# Shaping a minibinder against a Pseudoalteromonas recombinase

The starting design is a 64-residue minibinder that meets its target through an N-terminal loop, its first helix and a C-terminal stretch ending in a strand. The target is a resolvase/invertase-type recombinase catalytic domain-containing protein from Pseudoalteromonas, possibly just one domain of it.

Target sequence: MNKQANIVYVLSGYAKCATSNNEKYKLGNKHSIGLLTTDKNYQENLKQLKRFVKELGWESIMFCMVEEVGDVNTLSNNVLISSFIRAQENGQSLVVNDQPITVH

Starting design: RFRIRDIEPPADSPEERILMKYPRFFLLFFRRPDASAEERAELAELAAQLGVDESFYDSWEIIA

The two are predicted to dock like this:
């Protein structure tokens, strides 16, 4: 068994909801997103990463910033800790804030 | 010590300048256990500028 932990790249940005949903996520609203990936070539693969998020119902996807996380114990939020573990298991994980961004 | 790097350049517009604060807030907020005094001050200023409160902090959901 391979014992080395993968670095997780936390891509932070925003996206627009592309699905019709009247509860949490309304069509056309922008939300803050985090995509966690173990793909060290994430910058060359941005289109593929955006396709993953698009297939989950998002459009106008912007990945603004990235931070490397090598140790889950440096994270203070349970959702991000769980998302880190999912990224290690599945290669990537998406978190979204369910409150729409307001800029007006 | 957070090593945050830019990926995609933002559009030069008033809306984009506000939108860009959310990604930085996200990264600073979730790495709080070892944040410096300067990083804590920046986080507090971003929270005030964005008008976010306790409900925003608790509204993160894993989609996938």

The binder's loop forms backbone hydrogen bonds with target Phe63, Cys64 and Val66. Its first helix lies across target Val10, Ser12 and Met65, while its strand pairs with target Leu94 and Val96. All structures and binding effects here, however plausible, are computed rather than measured. Each change is made to the binder's working design, the best so far.

## The N-terminal loop and first helix

Binder Ile4 rests against target Met65 and Glu67, and binder Glu16 hydrogen-bonds to target Tyr14. Does the binder attach better after Ile4→Glu + Glu16→Met?

Prediction: No, it attaches less well. Glu4 keeps only target Met65, Met16 hardly reaches target Tyr14, and binder Arg5 loses its salt bridge to target Glu68. Repulsion between Glu4 and target Glu67 may contribute, though neither change is tested alone.

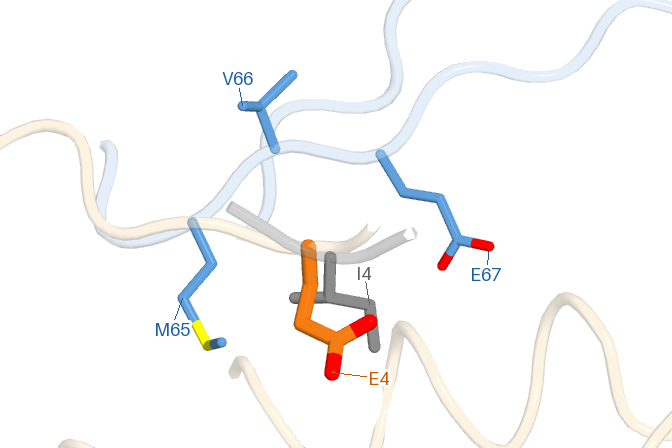
Ile4→Glu beside target Met65, Val66 and Glu67, with the old side chain gray, the new one orange and target residues blue. The close-ups each come from a single predicted structure, whose polar contacts are dashed; only those that persist from model to model count as bonds in the text.

With Ile4 back against target Met65 and Glu67, what happens to binding in the Ile4→Met variant?

Prediction: It likely stays put. Methionine keeps both contacts, suggesting that one hydrophobic side chain can stand in for another here.

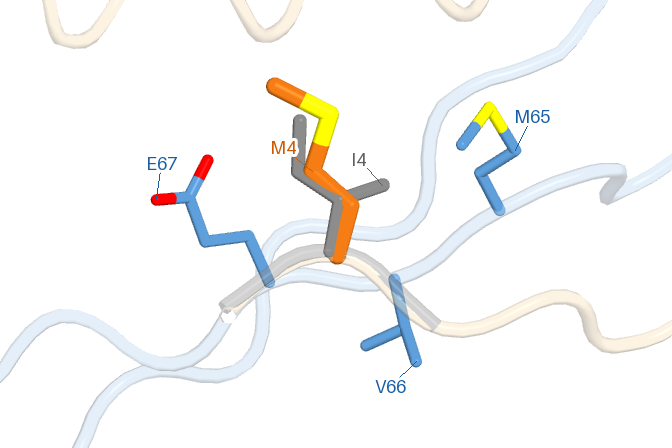
Ile4→Met beside target Met65, Val66 and Glu67.

Binder Arg24, in the first helix, leans on target Met65. Would Arg24→Gln make the binder better?

Prediction: Probably not; it looks worse. Glutamine still touches target Met65, so the contacts do not explain the decline.

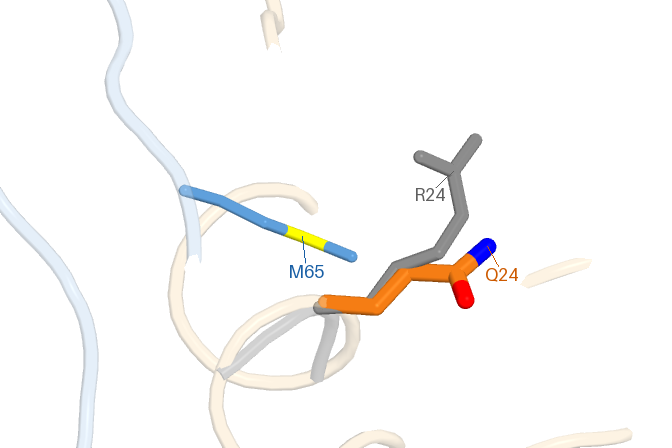
Arg24→Gln beside target Met65.

In the same helix, Tyr22 lies against target Ile101. Is attachment better after Tyr22→Arg?

Prediction: No, the binder attaches far less well. Arginine still reaches target Ile101, but binder Ser55 loses its backbone hydrogen bond to target Gln99. A flexible, charged side chain may suit this hydrophobic neighbour less than tyrosine does.

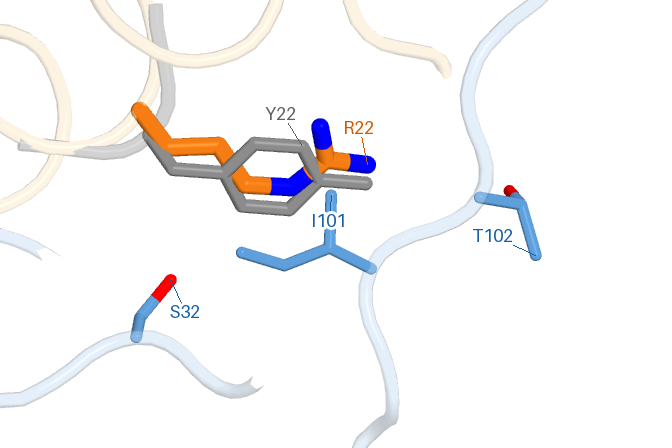
Tyr22→Arg with target Ser32, Ile101 and Thr102.

Binder Pro23 sits mid-helix against target Ser12, Gly13, Cys64 and Met65, with a backbone hydrogen bond to that serine. What happens to binding with Pro23→Ala?

Prediction: It likely goes up. Alanine keeps the hydrogen bond and all those contacts except target Gly13, and binder Met20 now reaches target Met65. Proline strains helices whereas alanine favors them, which may explain the gain. This replaces the start as the working design.

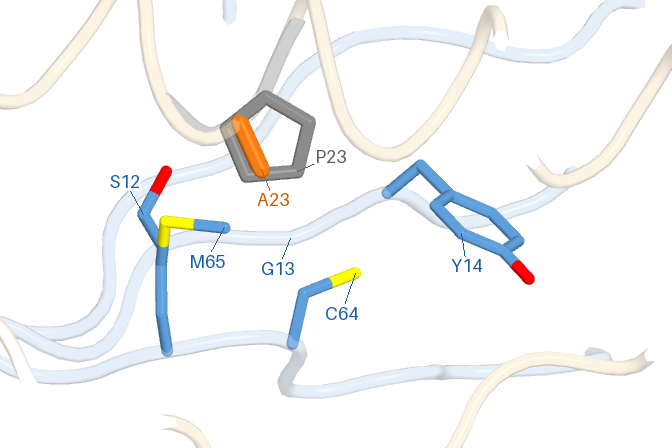
Pro23→Ala with target Ser12, Gly13, Cys64 and Met65.

One turn earlier, binder Leu19 touches target Tyr14 and Ile101. Would Leu19→Met improve the binder?

Prediction: Probably not; it looks unchanged. Methionine keeps both neighbours and adds target Lys30, a contact apparently worth little.

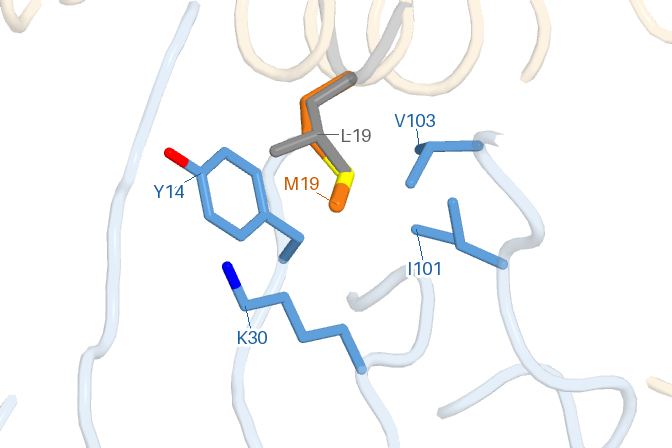
Leu19→Met with target Tyr14, Lys30, Ile101 and Val103.

Just past the helix, binder Arg32 only grazes target Ser76. Does the binder attach better after Arg32→Gln?

Prediction: No, about as before. Glutamine makes the same glancing contact, so little seems gained or lost.

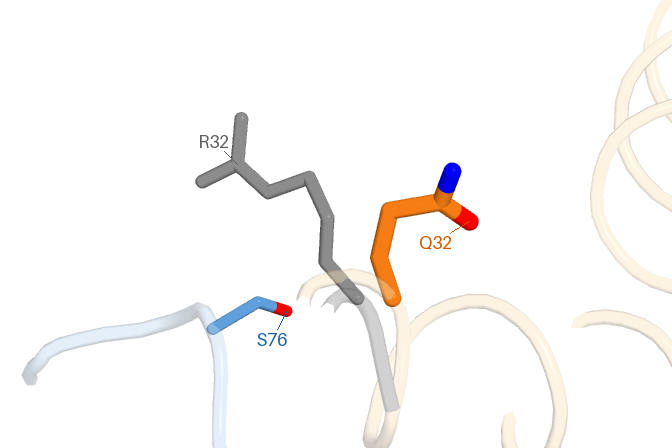
Arg32→Gln near target Ser76.

## Across the target's strands

In the binder's loop, Ile7 touches target Leu11, Leu46 and Phe63 through Val66. At the helix's end, binder Arg31 forms a salt bridge with target Glu67. What happens to binding with Ile7→Val + Arg31→Leu?

Prediction: It likely rises. Val7 lets go of target Leu11, keeps its backbone pairing with target Cys64 and gains a backbone hydrogen bond to target Gln43. Leu31 settles against target Val10, Glu67 and Val69, while binder Arg32 takes over the salt bridge. Covering hydrophobic surface while retaining a charge pair may help, but neither change can be credited alone. Both join the working design.

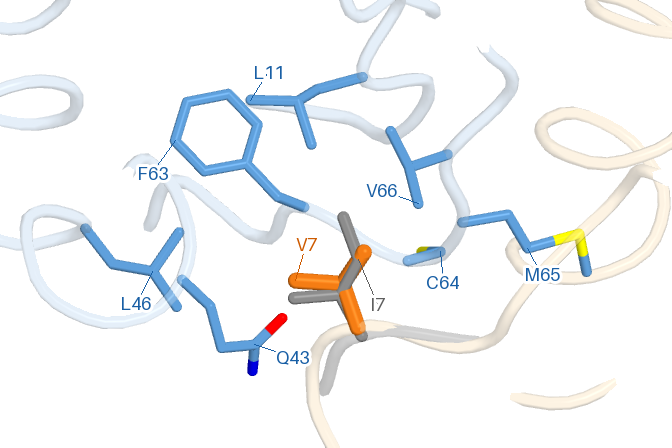
Ile7→Val with target Leu11, Gln43, Leu46 and Phe63 through Val66.

Binder Arg3, in the loop, now also forms a salt bridge with target Glu67, and helical Leu27 touches target Val10, Ser12, Met65 and Glu67. Would Arg3→Tyr + Leu27→Gln make a better design?

Prediction: Probably not; it looks far worse. Tyr3 trades the bridge for a hydrogen bond to target Glu68, which loses its own bridge to binder Arg5. Gln27 retains only target Met65. A polar group on this largely hydrophobic patch is a plausible cause, though the tyrosine may share the blame.

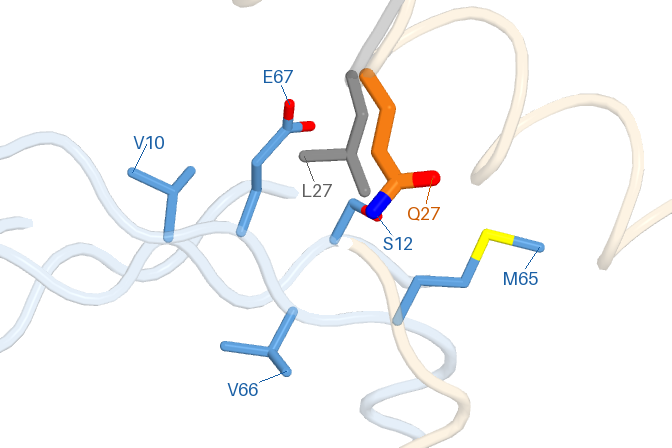
Leu27→Gln with target Val10, Ser12, Met65 and Glu67.

Along the binder's helix, Tyr22 meets target Ile101, and Phe26 fits against target Val10, Ser12, Ile33 and Gly34. Does attachment improve after Tyr22→Phe + Phe26→Trp?

Prediction: No, it is much weaker. Phe22 keeps its neighbour. Trp26 loses target Ile33, reaches target Leu80 and hydrogen-bonds to target Ser12. Elsewhere, binder Met20 leaves target Met65, and binder Ser55 loses its backbone bond to target Gln99. The larger ring may unseat the helix, or the missing hydroxyl may matter; this design cannot separate the two.

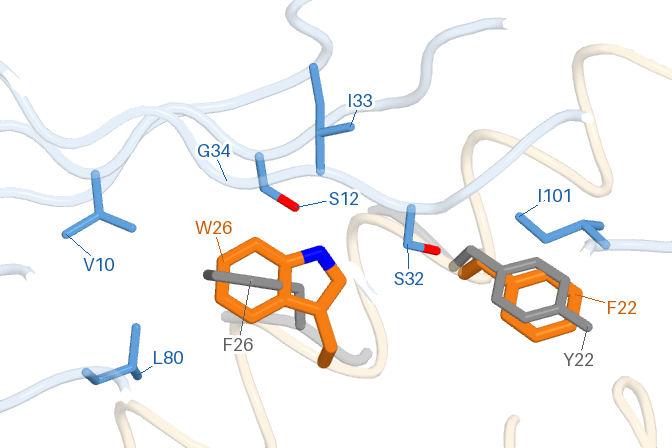
Tyr22→Phe + Phe26→Trp with target Val10, Ser12, Ile33, Gly34, Leu80 and Ile101.

## The helix ends and C-terminal stretch

Early in the helix, binder Glu15 forms a salt bridge with target Lys30 and touches target Val103. In the strand, binder Ile63 contacts target Tyr25, Leu56, Leu94 and Val96. What happens to binding with Glu15→Met + Ile63→Met?

Prediction: It likely holds steady. Met15 keeps only target Val103, while Met63 exchanges target Leu56 for Trp58 and preserves the backbone pairing with target Leu94. The salt bridge may be dispensable, or the changes may offset each other.

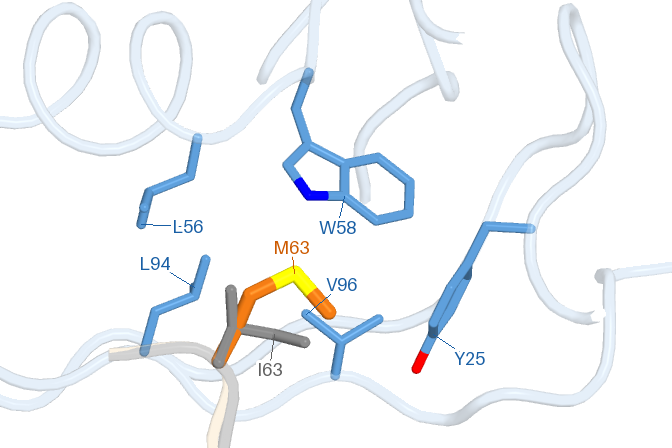
Ile63→Met with target Tyr25, Leu56, Trp58, Leu94 and Val96.

Late in the helix, binder Phe30 rests on target Asn77 and Leu80. Just before the strand, binder Ser59 hydrogen-bonds to target Asp98 and Gln99. Would Phe30→Gly + Ser59→Thr make the binder better?

Prediction: Probably not; it looks worse. Gly30 scarcely meets the target. Thr59 keeps the backbone pairing with target Asp98 but swaps its other hydrogen bonds for one to target Asn97, and binder Ser55 loses its bonds to target Gln99. The missing ring, a floppier helix or the rearranged polar network could each be responsible.

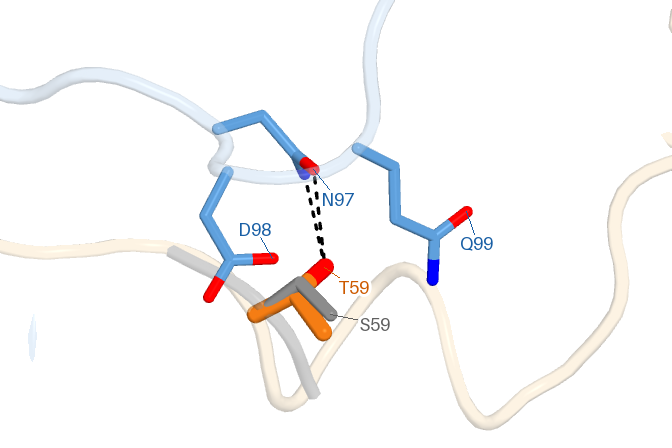
Ser59→Thr beside target Asn97, Asp98 and Gln99.

In the binder's third helix, Phe56 lies against target Asn97 and Gln99, its backbone hydrogen-bonded to the former. Does the binder attach better after Phe56→Tyr?

Prediction: No, much as before. Tyrosine preserves these contacts, and its hydroxyl appears to find no partner on the target.

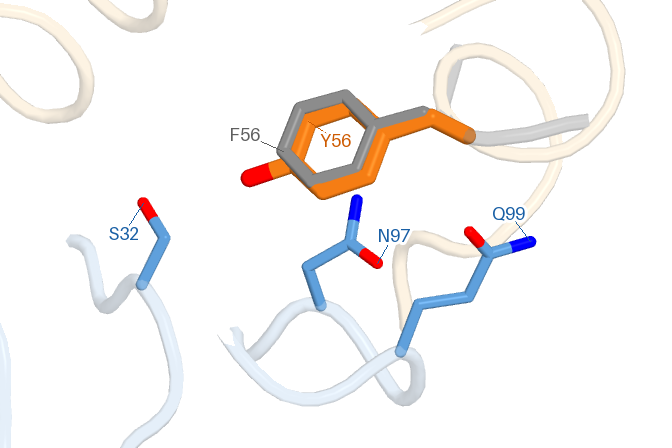
Phe56→Tyr with target Ser32, Asn97 and Gln99.

## The N-terminus and the helix's first turns

Binder Arg3 still forms its salt bridge with target Glu67. What happens to binding in the Arg3→Val variant?

Prediction: It likely stays put. Valine merely brushes target Val66 and Glu67, so this bridge seems expendable. That casts more suspicion on Gln27 in the earlier pair, although valine and tyrosine need not behave alike.

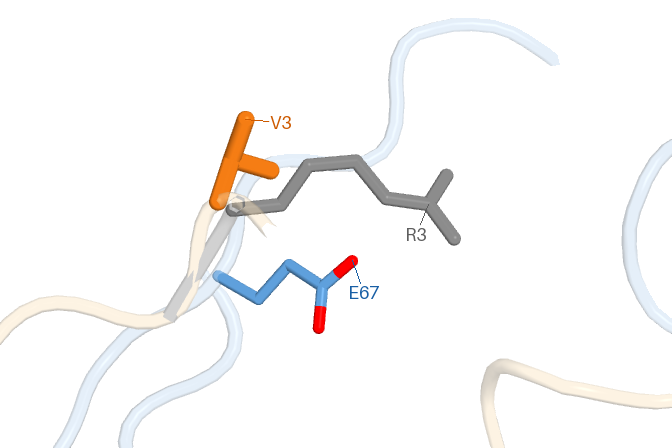
Arg3→Val near target Glu67.

In the working design, Ile4 touches only target Met65. Would Ile4→His be an improvement?

Prediction: Probably not; it looks unchanged. Histidine keeps that contact, although binder Leu27 slips from target Val10 and Glu67. Position 4 seems not to require an aliphatic side chain.

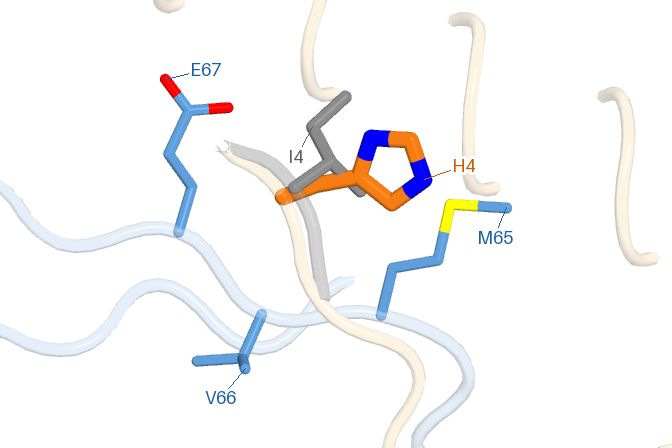
Ile4→His beside target Met65, Val66 and Glu67.

Binder Ile18, in the first helix, touches target Val103. Is attachment better after Ile18→Leu?

Prediction: No, about the same. Leucine meets the same valine, presumably offering similar hydrophobic surface despite its different branching.

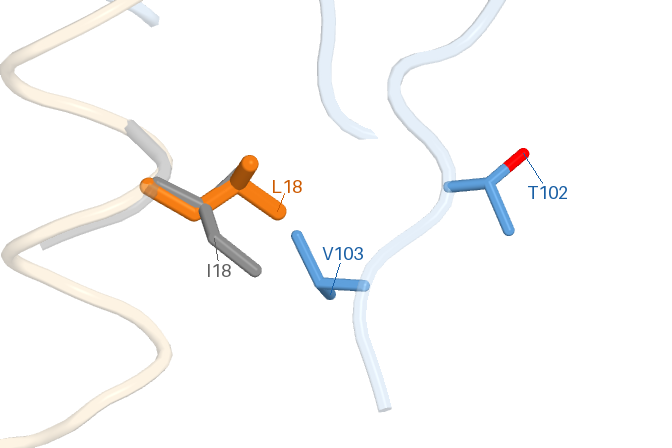
Ile18→Leu beside target Thr102 and Val103.

Binder Ile4 rests on target Met65, while binder Glu16 touches and hydrogen-bonds to target Tyr14. What happens to binding with Ile4→Val + Glu16→Lys?

Prediction: It likely stays level. Val4 contacts target Met65 and Glu67, and Lys16 gives up target Tyr14 and sits near the like-charged target Lys30. Unless the valine compensates, that hydrogen bond appears to matter little.

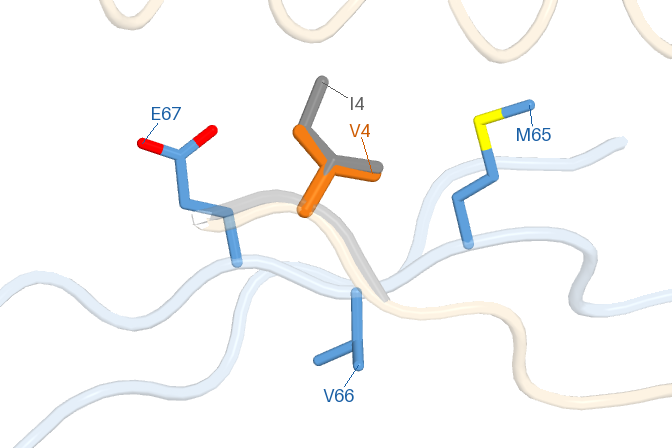
Ile4→Val beside target Met65, Val66 and Glu67.

## The whole interface

The best design overall carries Ile7→Val + Pro23→Ala + Arg31→Leu. It is predicted to be far better than the start, and its interface is modelled with confidence.

Final design: RFRIRDVEPPADSPEERILMKYARFFLLFFLRPDASAEERAELAELAAQLGVDESFYDSWEIIA

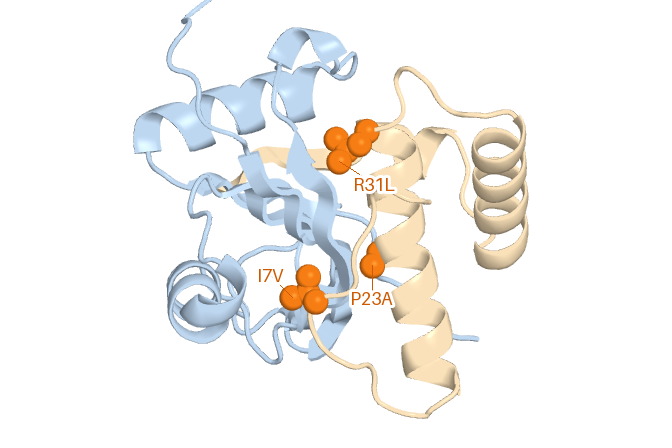
The final complex, with the target pale blue, the binder pale orange and the side chains that differ from the start as orange spheres.

What does this target want from a binder? The predictions favor a helix that lays hydrophobic side chains over target Val10, Ser12, Cys64 and Met65. Alanine rather than proline at binder position 23 is the only gain shown by a single change. Leu31 at the helix's end and Val7 in the loop are favored as a pair.

On either side, the favored design pairs backbone with backbone: binder Arg5, Val7 and Glu8 with target Val66, Cys64 and Phe63, and binder Ser59, Glu61, Ile63 and Ala64 with target Asp98, Val96 and Leu94. Binder Arg5, Glu8 and Glu61 add charges complementary to target Glu68, Lys50 and Lys24, though these are never varied. Similar side chains serve about equally at binder positions 18, 19 and 56, and position 4 accepts several uncharged ones.

The predictions also favor keeping binder Tyr22 and Arg24 and, on the weaker evidence of paired changes, Phe26, Leu27, Phe30 and Ser59. They argue against arginine at 22 and glutamine at 24. More tentatively, they suggest avoiding an acid at 4, extra bulk at 26, a polar side chain at 27 and glycine at 30.